User: The target is Holliday junction resolvase, from Pseudomonadota.
Target sequence: MPTTKKNSTTLVTEVSVDPAAGPPKVEVPATHLEKWQAAAASAAKTGRMANTLAKALAQRSSKRWKFVDFLGPAGRESAGIVDIVAIRKSGGKPNHPAHPQLKSLDLFDITLIQVKGGSAPKPTEEDIDRLKAVKDVYRAKAIVLFQWRKGVASGFYLLDEVTHAWVQTPSKALFGS
Starting binder sequence: QEMSEEEEKEFEKLFERLEMLMKKKEKIEERGGDDEEDEEIIEMLEKMMDRILDMMEEIPEKAAQ

Structure prediction before any mutation:
């Protein structure tokens, strides 16, 4: 008995202009689709691994920072420029003359973390501008990149906001106090 | 420096164990995670995760030598 799959009339959303015949159908061979789907799944797995490693390594260095990520249910990165937010209560006496009622530990320190796994390129100048804007809006303390590649030791990098250089910085220096 | 295929498989196995431990810790923390038994379990999980992270860091370091 033949098994017929009536999957998907894959429609070309781009209707050809006009011809006497119906719109042409462009077919991608099944092995091509399988290869593209496998590559997409592998890239998603690598991104999830990098995000999980960033969180684990940062938590390892910190007793006071909390780390929140926004991975979706399948472990895929969320939209937006920041992948992980690090938050802790700020120690010391607040320096806010307009709000003298504030006490130690009433405010928060916020650090913004972007994660890059595999062959993903470093943030572009446009990405850096977006990260700096987020930092300004939330009055965050720092912008950090975590980069992980297969075969290379992972690393945290602090953004130099003047030069836009990424300076490799140990996680204990970023989160250890 | 590149890890061998065997080293990559070892790294991925360690990662899967790490992820499992992180999920266990997160579930305990979602329950509240504030009584003494939960704190002891979390501390044990953190020690296990630390050992796995050390092992994962050693694999690229050996390959670089």
Both the complexes and the verdicts on binding here are computed from models, not measured in a laboratory. The first mutation is E57V, on the binder's helix 2, which swaps an acidic side chain for a small greasy one. How does it compare with the parent sequence?

Reply: E57V is expected to be a weaker binder, so the parent sequence stays as it is. In the parent, the binder's E57 forms a salt bridge with the target's R60. V57 has no lasting contact with the target. Valine carries no charge to offer an arginine, which probably accounts for at least part of the loss. Further away, the binder's M3 loses its contact with the target's G151, and E8 loses its contact with K150.

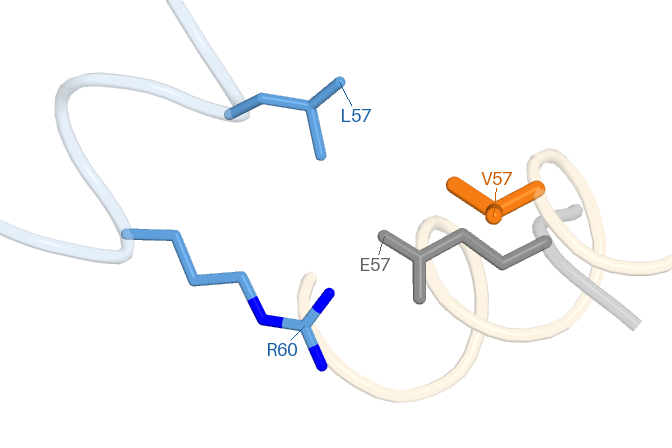
Close-up of E57V, with the old side chain in gray, the new one in orange and the target's L57 and R60 in blue. Each close-up shows one of several predicted models, with close polar atoms joined by dashes; the description keeps to bonds found in a majority of the models.

User: Next is F15L, on helix 1. It replaces an aromatic ring with a smaller, branched side chain that is still hydrophobic. What is predicted?

Reply: This variant is a poorer predicted binder, and F15 is kept. The parent's F15 lies against three target residues: M49, T52 and L53. L15 reaches only M49. Leucine is hydrophobic too, so the likelier problem is its smaller size, which leaves T52 and L53 uncovered. The binder's E8 also loses its contact with the target's K150.

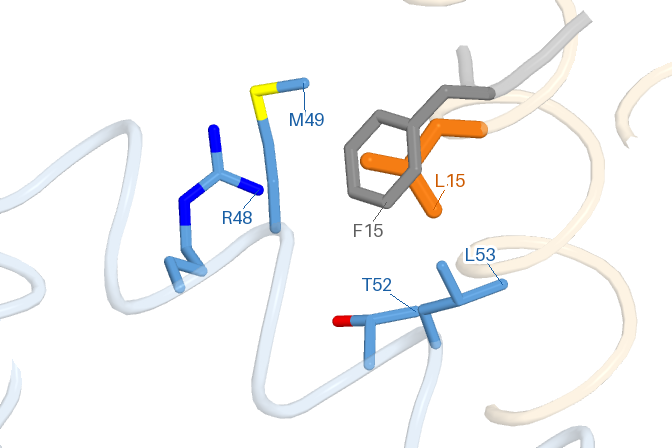
Close-up of F15L beside the target's R48, M49, T52 and L53.

User: What about K62E, near the end of helix 2? It reverses the charge, from positive to negative.

Reply: Little separates K62E from the parent sequence in predicted binding, and the mutation is not carried forward. Neither K62 nor E62 has a lasting contact with the target, so the charge reversal has no partner to act on. The binder's M3 and E8 lose the same loop contacts as in E57V, with G151 and K150. Since the predicted binding holds here, those losses alone look unlikely to explain the weaker result for E57V.

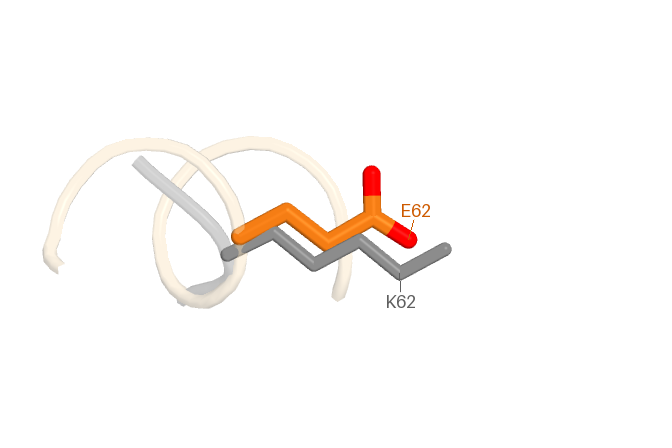
Close-up of K62E, with the old binder laid onto the new pose and no target residue close enough to be drawn.

User: L18M comes next, on helix 1. It exchanges a branched hydrophobic side chain for a longer, more flexible one. Does that matter?

Reply: Hardly at all: L18M is predicted to bind about as well as the parent sequence, which stays unchanged. L18 only grazes the target's L53 and A56, while M18 rests more firmly against A56. The backbone of the binder's D50 also gains a hydrogen bond to the target's R60. Against that, M3 loses G151 and E8 loses K150. Gains and losses may offset each other, but the contacts can't settle it.

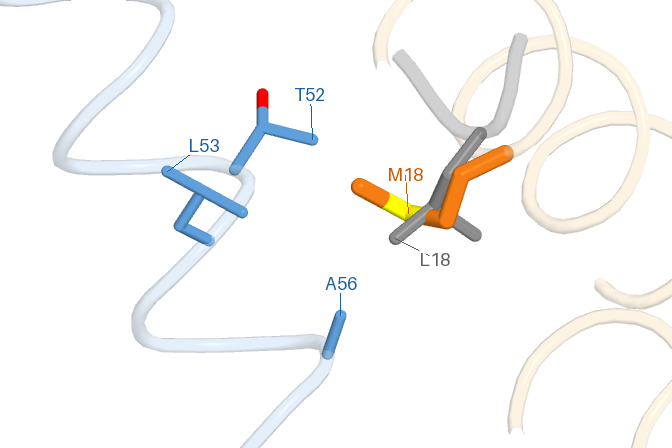
Close-up of L18M beside the target's T52, L53 and A56.

User: The next variant carries two mutations at once. E8D, on helix 1, shortens an acidic side chain, and P60V, on helix 2, replaces proline with valine. How does the pair do?

Reply: Together they are expected to make a stronger binder, and both pass into the parent sequence. The binder's E8 merely lies against the target's K150, whereas D8 forms a salt bridge with it. P60 makes only slight contact with the target's V152 and A153, whereas V60 sits against G151 and V152. The binder's F11 also picks up contact with K150. An acid facing a lysine and a greasy side chain beside a valine are both sensible matches, but no variant separates the two, so neither can claim the credit.

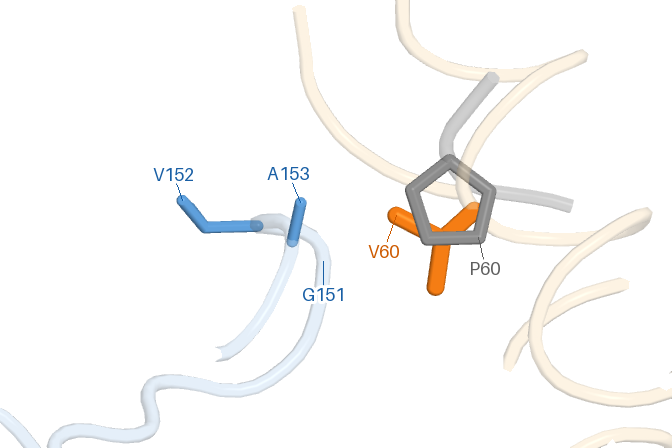
Close-up of P60V beside the target's G151, V152 and A153.

User: With D8 and V60 in the parent, F15D puts a short, negatively charged side chain where the phenylalanine was. What is the prediction?

Reply: F15D is expected to be a much weaker binder, and F15 remains. D15 touches only the target's M49, giving up T52 and L53. Placing a charge against hydrophobic M49 and L53 is probably the main fault. Two neighbors gain contacts, L18 with the target's T52 and M56 with its L53, but they don't rescue the prediction. The binder's F11 also loses K150.

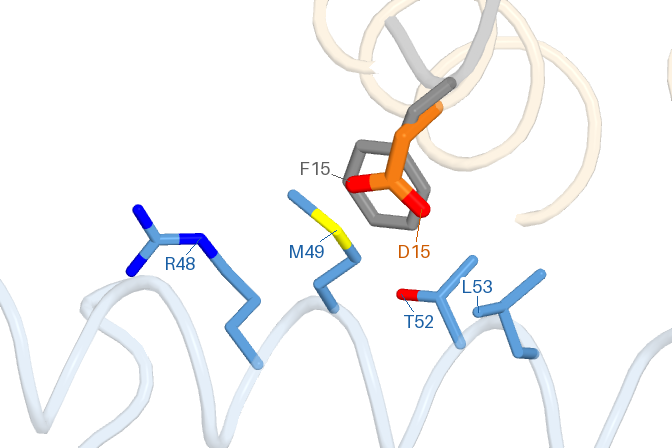
Close-up of F15D beside the target's R48, M49, T52 and L53.

User: Another pair follows, both on helix 1: E12D, which shortens an acid, and L18R, which replaces a hydrophobic side chain with a long, positively charged one. Where does that land?

Reply: The double variant is a far poorer predicted binder, and neither mutation is kept. D12 keeps the salt bridges that E12 makes with the target's K45 and K150. L18 rests against the target's A56, but R18 makes only slight contact with T52 and A56. The binder's M22 loses all its contacts with T52, K55 and A56, while E19 gains a hydrogen bond to T52. A positive charge suits a surface containing K55 poorly, so L18R is the natural suspect, though this variant alone can't prove it.

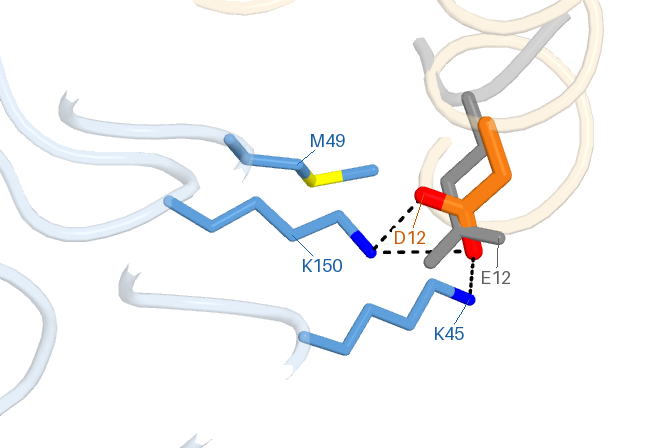
Close-up of E12D beside the target's K45, M49 and K150.

User: Now M49R, on helix 2, a hydrophobic side chain exchanged for a long, charged one. Better or worse?

Reply: Better: M49R is expected to bind more strongly, and R49 joins the parent sequence. The binder's M49 only brushes the target's Q59. R49 lies against both A56 and Q59 and forms a hydrogen bond with Q59. A polar partner for a polar glutamine is a plausible reason for the gain. It comes with some rearrangement: the binder's D50 now touches the target's R60 without a salt bridge, and M22 loses T52.

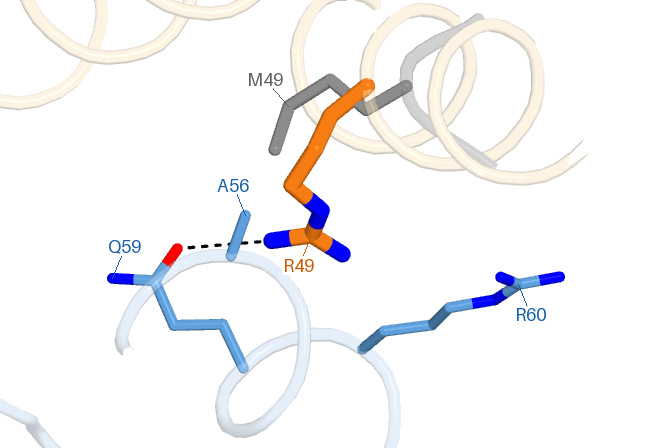
Close-up of M49R beside the target's A56, Q59 and R60.

User: Back to position 15 on helix 1, with F15M. Methionine is long, flexible and hydrophobic, but has no ring. Does it hold up?

Reply: It does, with predicted binding roughly level with the parent sequence, though F15 is retained. M15 reaches the same three target residues as F15: M49, T52 and L53. That suggests reach and hydrophobic character matter more here than an aromatic ring. Nearby, the binder's L18 gains T52 and F11 loses M49.

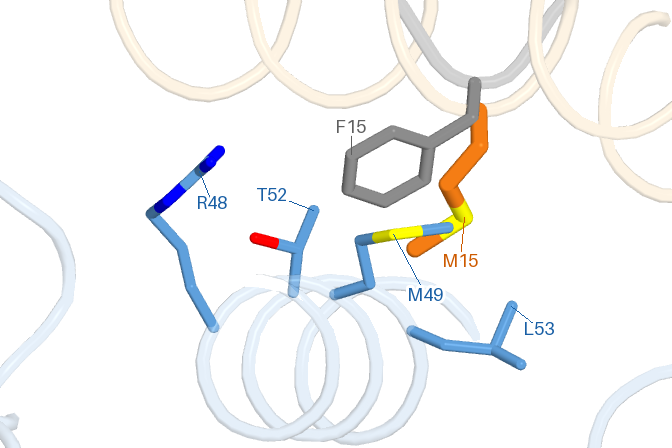
Close-up of F15M beside the target's R48, M49, T52 and L53.

User: One turn earlier on helix 1 is F11W, which trades one aromatic side chain for a larger one. What does the model expect?

Reply: F11W is a better predicted binder, and W11 enters the parent sequence. F11 touches the target's M49, W148 and K150. W11 keeps all three and adds L53, while the binder's E12 gains further contact with K150. The larger aromatic surface probably helps by covering more of this largely hydrophobic patch.

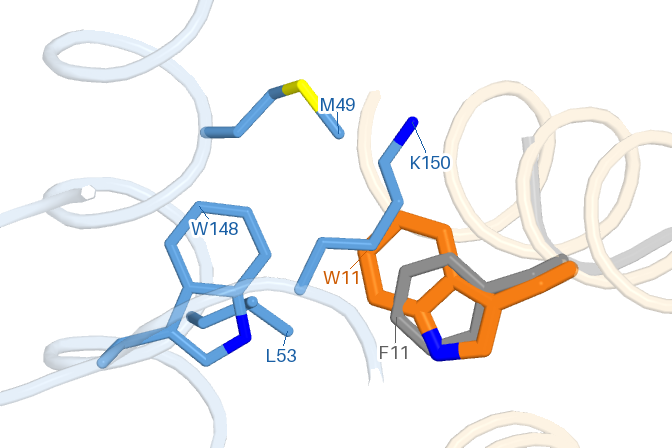
Close-up of F11W beside the target's M49, L53, W148 and K150.

User: D50E, on helix 2, keeps the negative charge but lengthens the side chain. Is that an improvement?

Reply: No, it is expected to be a weaker binder, so D50 stays. The local contacts would suggest otherwise: D50 only rests against the target's R60, while E50 does so and adds a salt bridge. Elsewhere, however, the binder's R49 loses A56 and V60 loses V152. Those losses may outweigh the new charge pair, but the contacts don't fully explain the result.

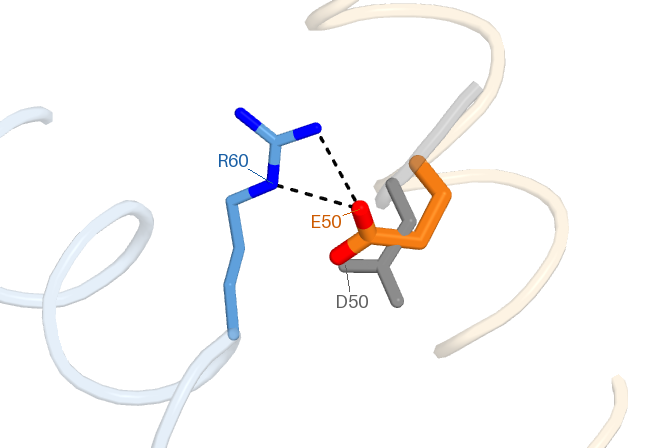
Close-up of D50E beside the target's R60.

User: Now E12D on its own, again shortening the acid on helix 1. What changes?

Reply: Its predicted binding is essentially unchanged, and E12 is kept. E12 forms salt bridges with the target's K45 and K150, while D12 keeps only the one with K150, perhaps because it is shorter. Since E12D alone is tolerated, L18R looks the likelier cause of the earlier pair's large drop, although the parent sequence has changed since then.

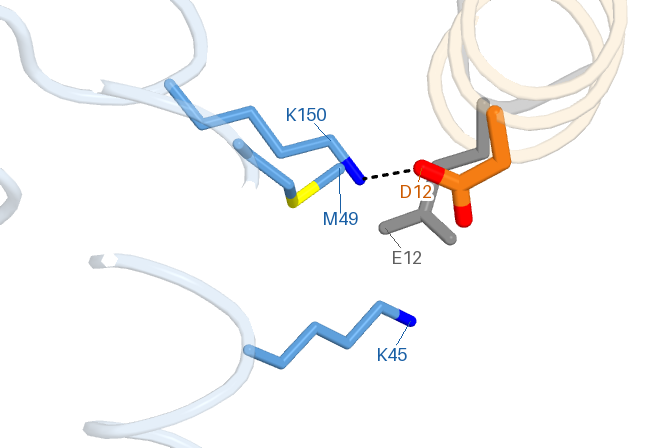
Close-up of E12D, made alone, beside the target's K45, M49 and K150.

User: E19D makes the same kind of change further along helix 1. Does the shorter acid matter here?

Reply: E19D is predicted to perform about as well as the parent sequence, which is left alone. E19 pairs with the target's R48 in a salt bridge. D19 gives that up and forms a hydrogen bond to T52 instead. One polar contact may make up for the other. The binder's E12 also loses some of its contact with K150.

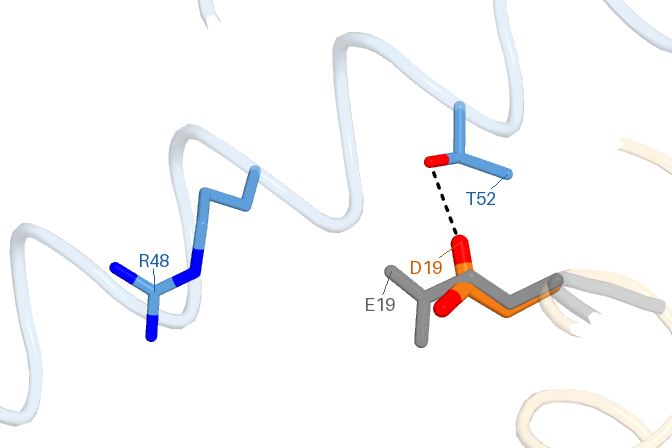
Close-up of E19D beside the target's R48 and T52.

User: K9E, on helix 1, is another reversal from positive to negative. What does it do?

Reply: Nothing noticeable: the variant is expected to match the parent sequence, and K9 remains. Neither side chain has a lasting contact with the target, and no other contact changes. That fits a position outside the working interface.

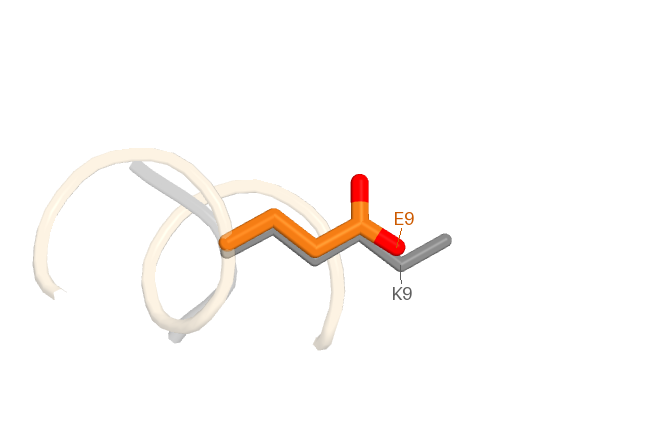
Close-up of K9E, with no target residue close enough to be drawn.

User: The next variant pairs M3P, in the loop before helix 1, with F15L. A flexible side chain becomes a rigid proline, and leucine returns at position 15. What is expected?

Reply: The pair is expected to bind less strongly than the parent sequence, and neither mutation is adopted. M3 lies against the target's K150 and G151, while P3 only skims G151. L15 again touches M49 alone, losing T52 and L53. W11 loses M49 and K150, and D8 swaps its salt bridge with K150 for simple contact. L18 gains T52 and E19 gains contact with R48. F15L was also unfavorable alone, so it may well contribute, but the share due to M3P is unknown.

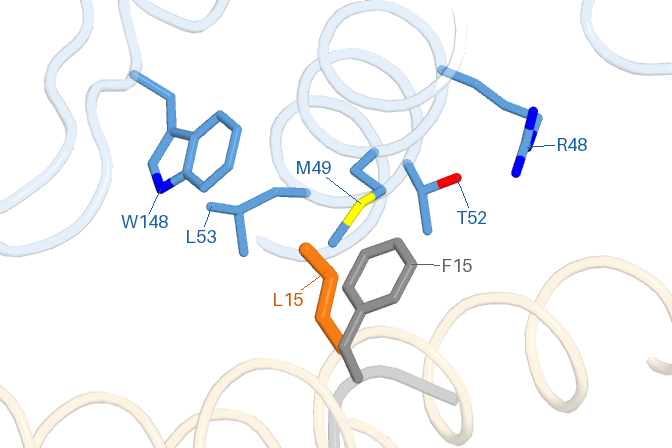
Close-up of F15L, made together with M3P, beside the target's R48, M49, T52, L53 and W148.

User: On helix 2, D54Y replaces an acid with a large aromatic side chain. How does it fare?

Reply: D54Y comes out about even with the parent sequence in predicted binding, and D54 stays. D54 forms a salt bridge with the target's R60, while Y54 makes only slight contact with it. The binder's E57 still pairs with R60, which may be why losing one acid costs so little.

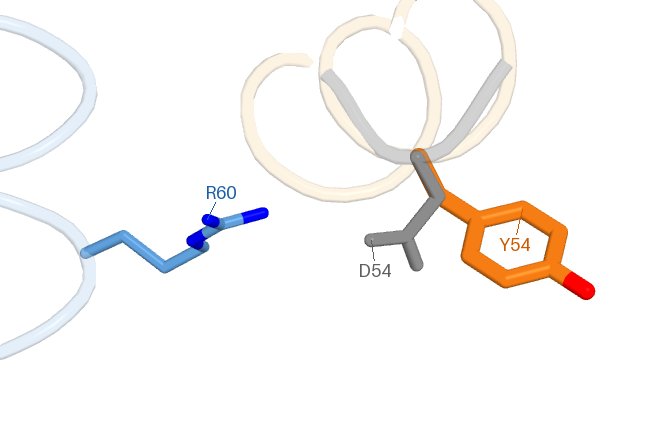
Close-up of D54Y beside the target's R60.

User: And D54L, which puts a purely hydrophobic side chain at the same position?

Reply: Again there is no clear difference in predicted binding, and D54 is retained. L54 has no lasting contact with the target, so the salt bridge to R60 disappears without a replacement. As with D54Y, the remaining E57 pairing may cushion the loss.

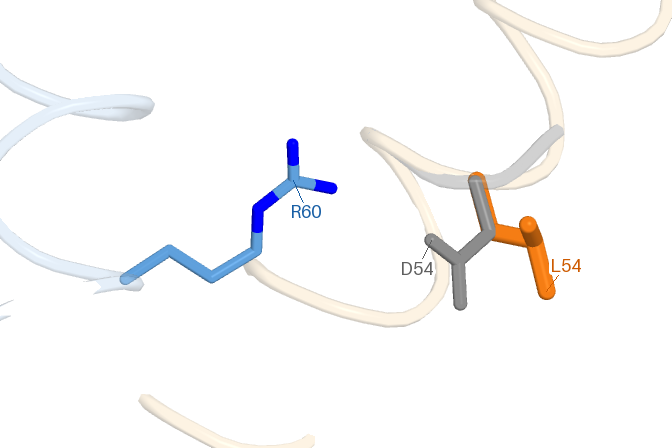
Close-up of D54L beside the target's R60.

User: Which sequence is best overall, and what does this target want from a binder?

Reply: The best is the parent sequence as it now stands, carrying E8D, F11W, M49R and P60V. It is expected to be a far stronger binder than the starting sequence.
Best binder sequence: QEMSEEEDKEWEKLFERLEMLMKKKEKIEERGGDDEEDEEIIEMLEKMRDRILDMMEEIVEKAAQ

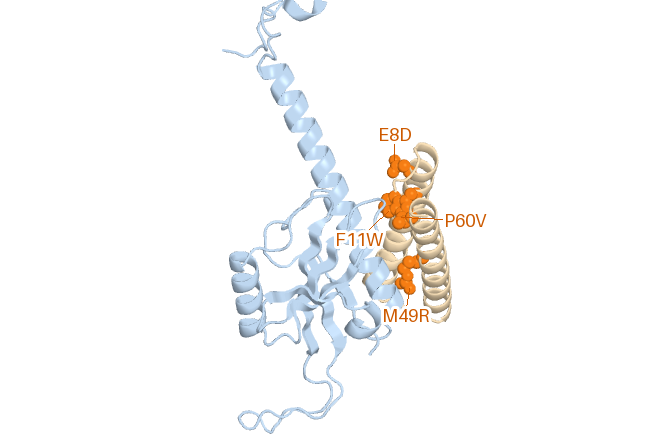
The whole complex, with the target in pale blue, the binder in pale orange and the side chains that differ from the start as orange spheres.

The predictions favor a hydrophobic core on helix 1, ringed by charges that complement the target. At position 11, a large aromatic side chain suits the target's M49, L53, W148 and K150, with tryptophan preferred to phenylalanine. Position 15 needs a hydrophobic side chain that reaches M49, T52 and L53: phenylalanine and methionine do, leucine falls short, and aspartate is strongly disfavored. Position 18 accepts leucine or methionine, while arginine is best avoided, with the caveat that it was tried only alongside E12D.

Around that core, the target's lysines and arginines favor acids. E57 is worth keeping for R60, whereas D54, facing the same arginine, appears replaceable. Positions 12 and 19 tolerate either acid. At position 50, aspartate is preferred to glutamate for reasons the contacts leave unclear. Arginine at 49 suits Q59. D8 and V60 are favored as a pair, facing K150 and the G151–V152 loop, but their separate value is unknown.

Positions 9 and 62 lie outside the contacts, and reversing their charge changes little. The main things to avoid are a charge buried in the hydrophobic patch, a side chain too short to span it, and the loss of E57. A new salt bridge is no guarantee either: D50E gains one and is still predicted to bind less well.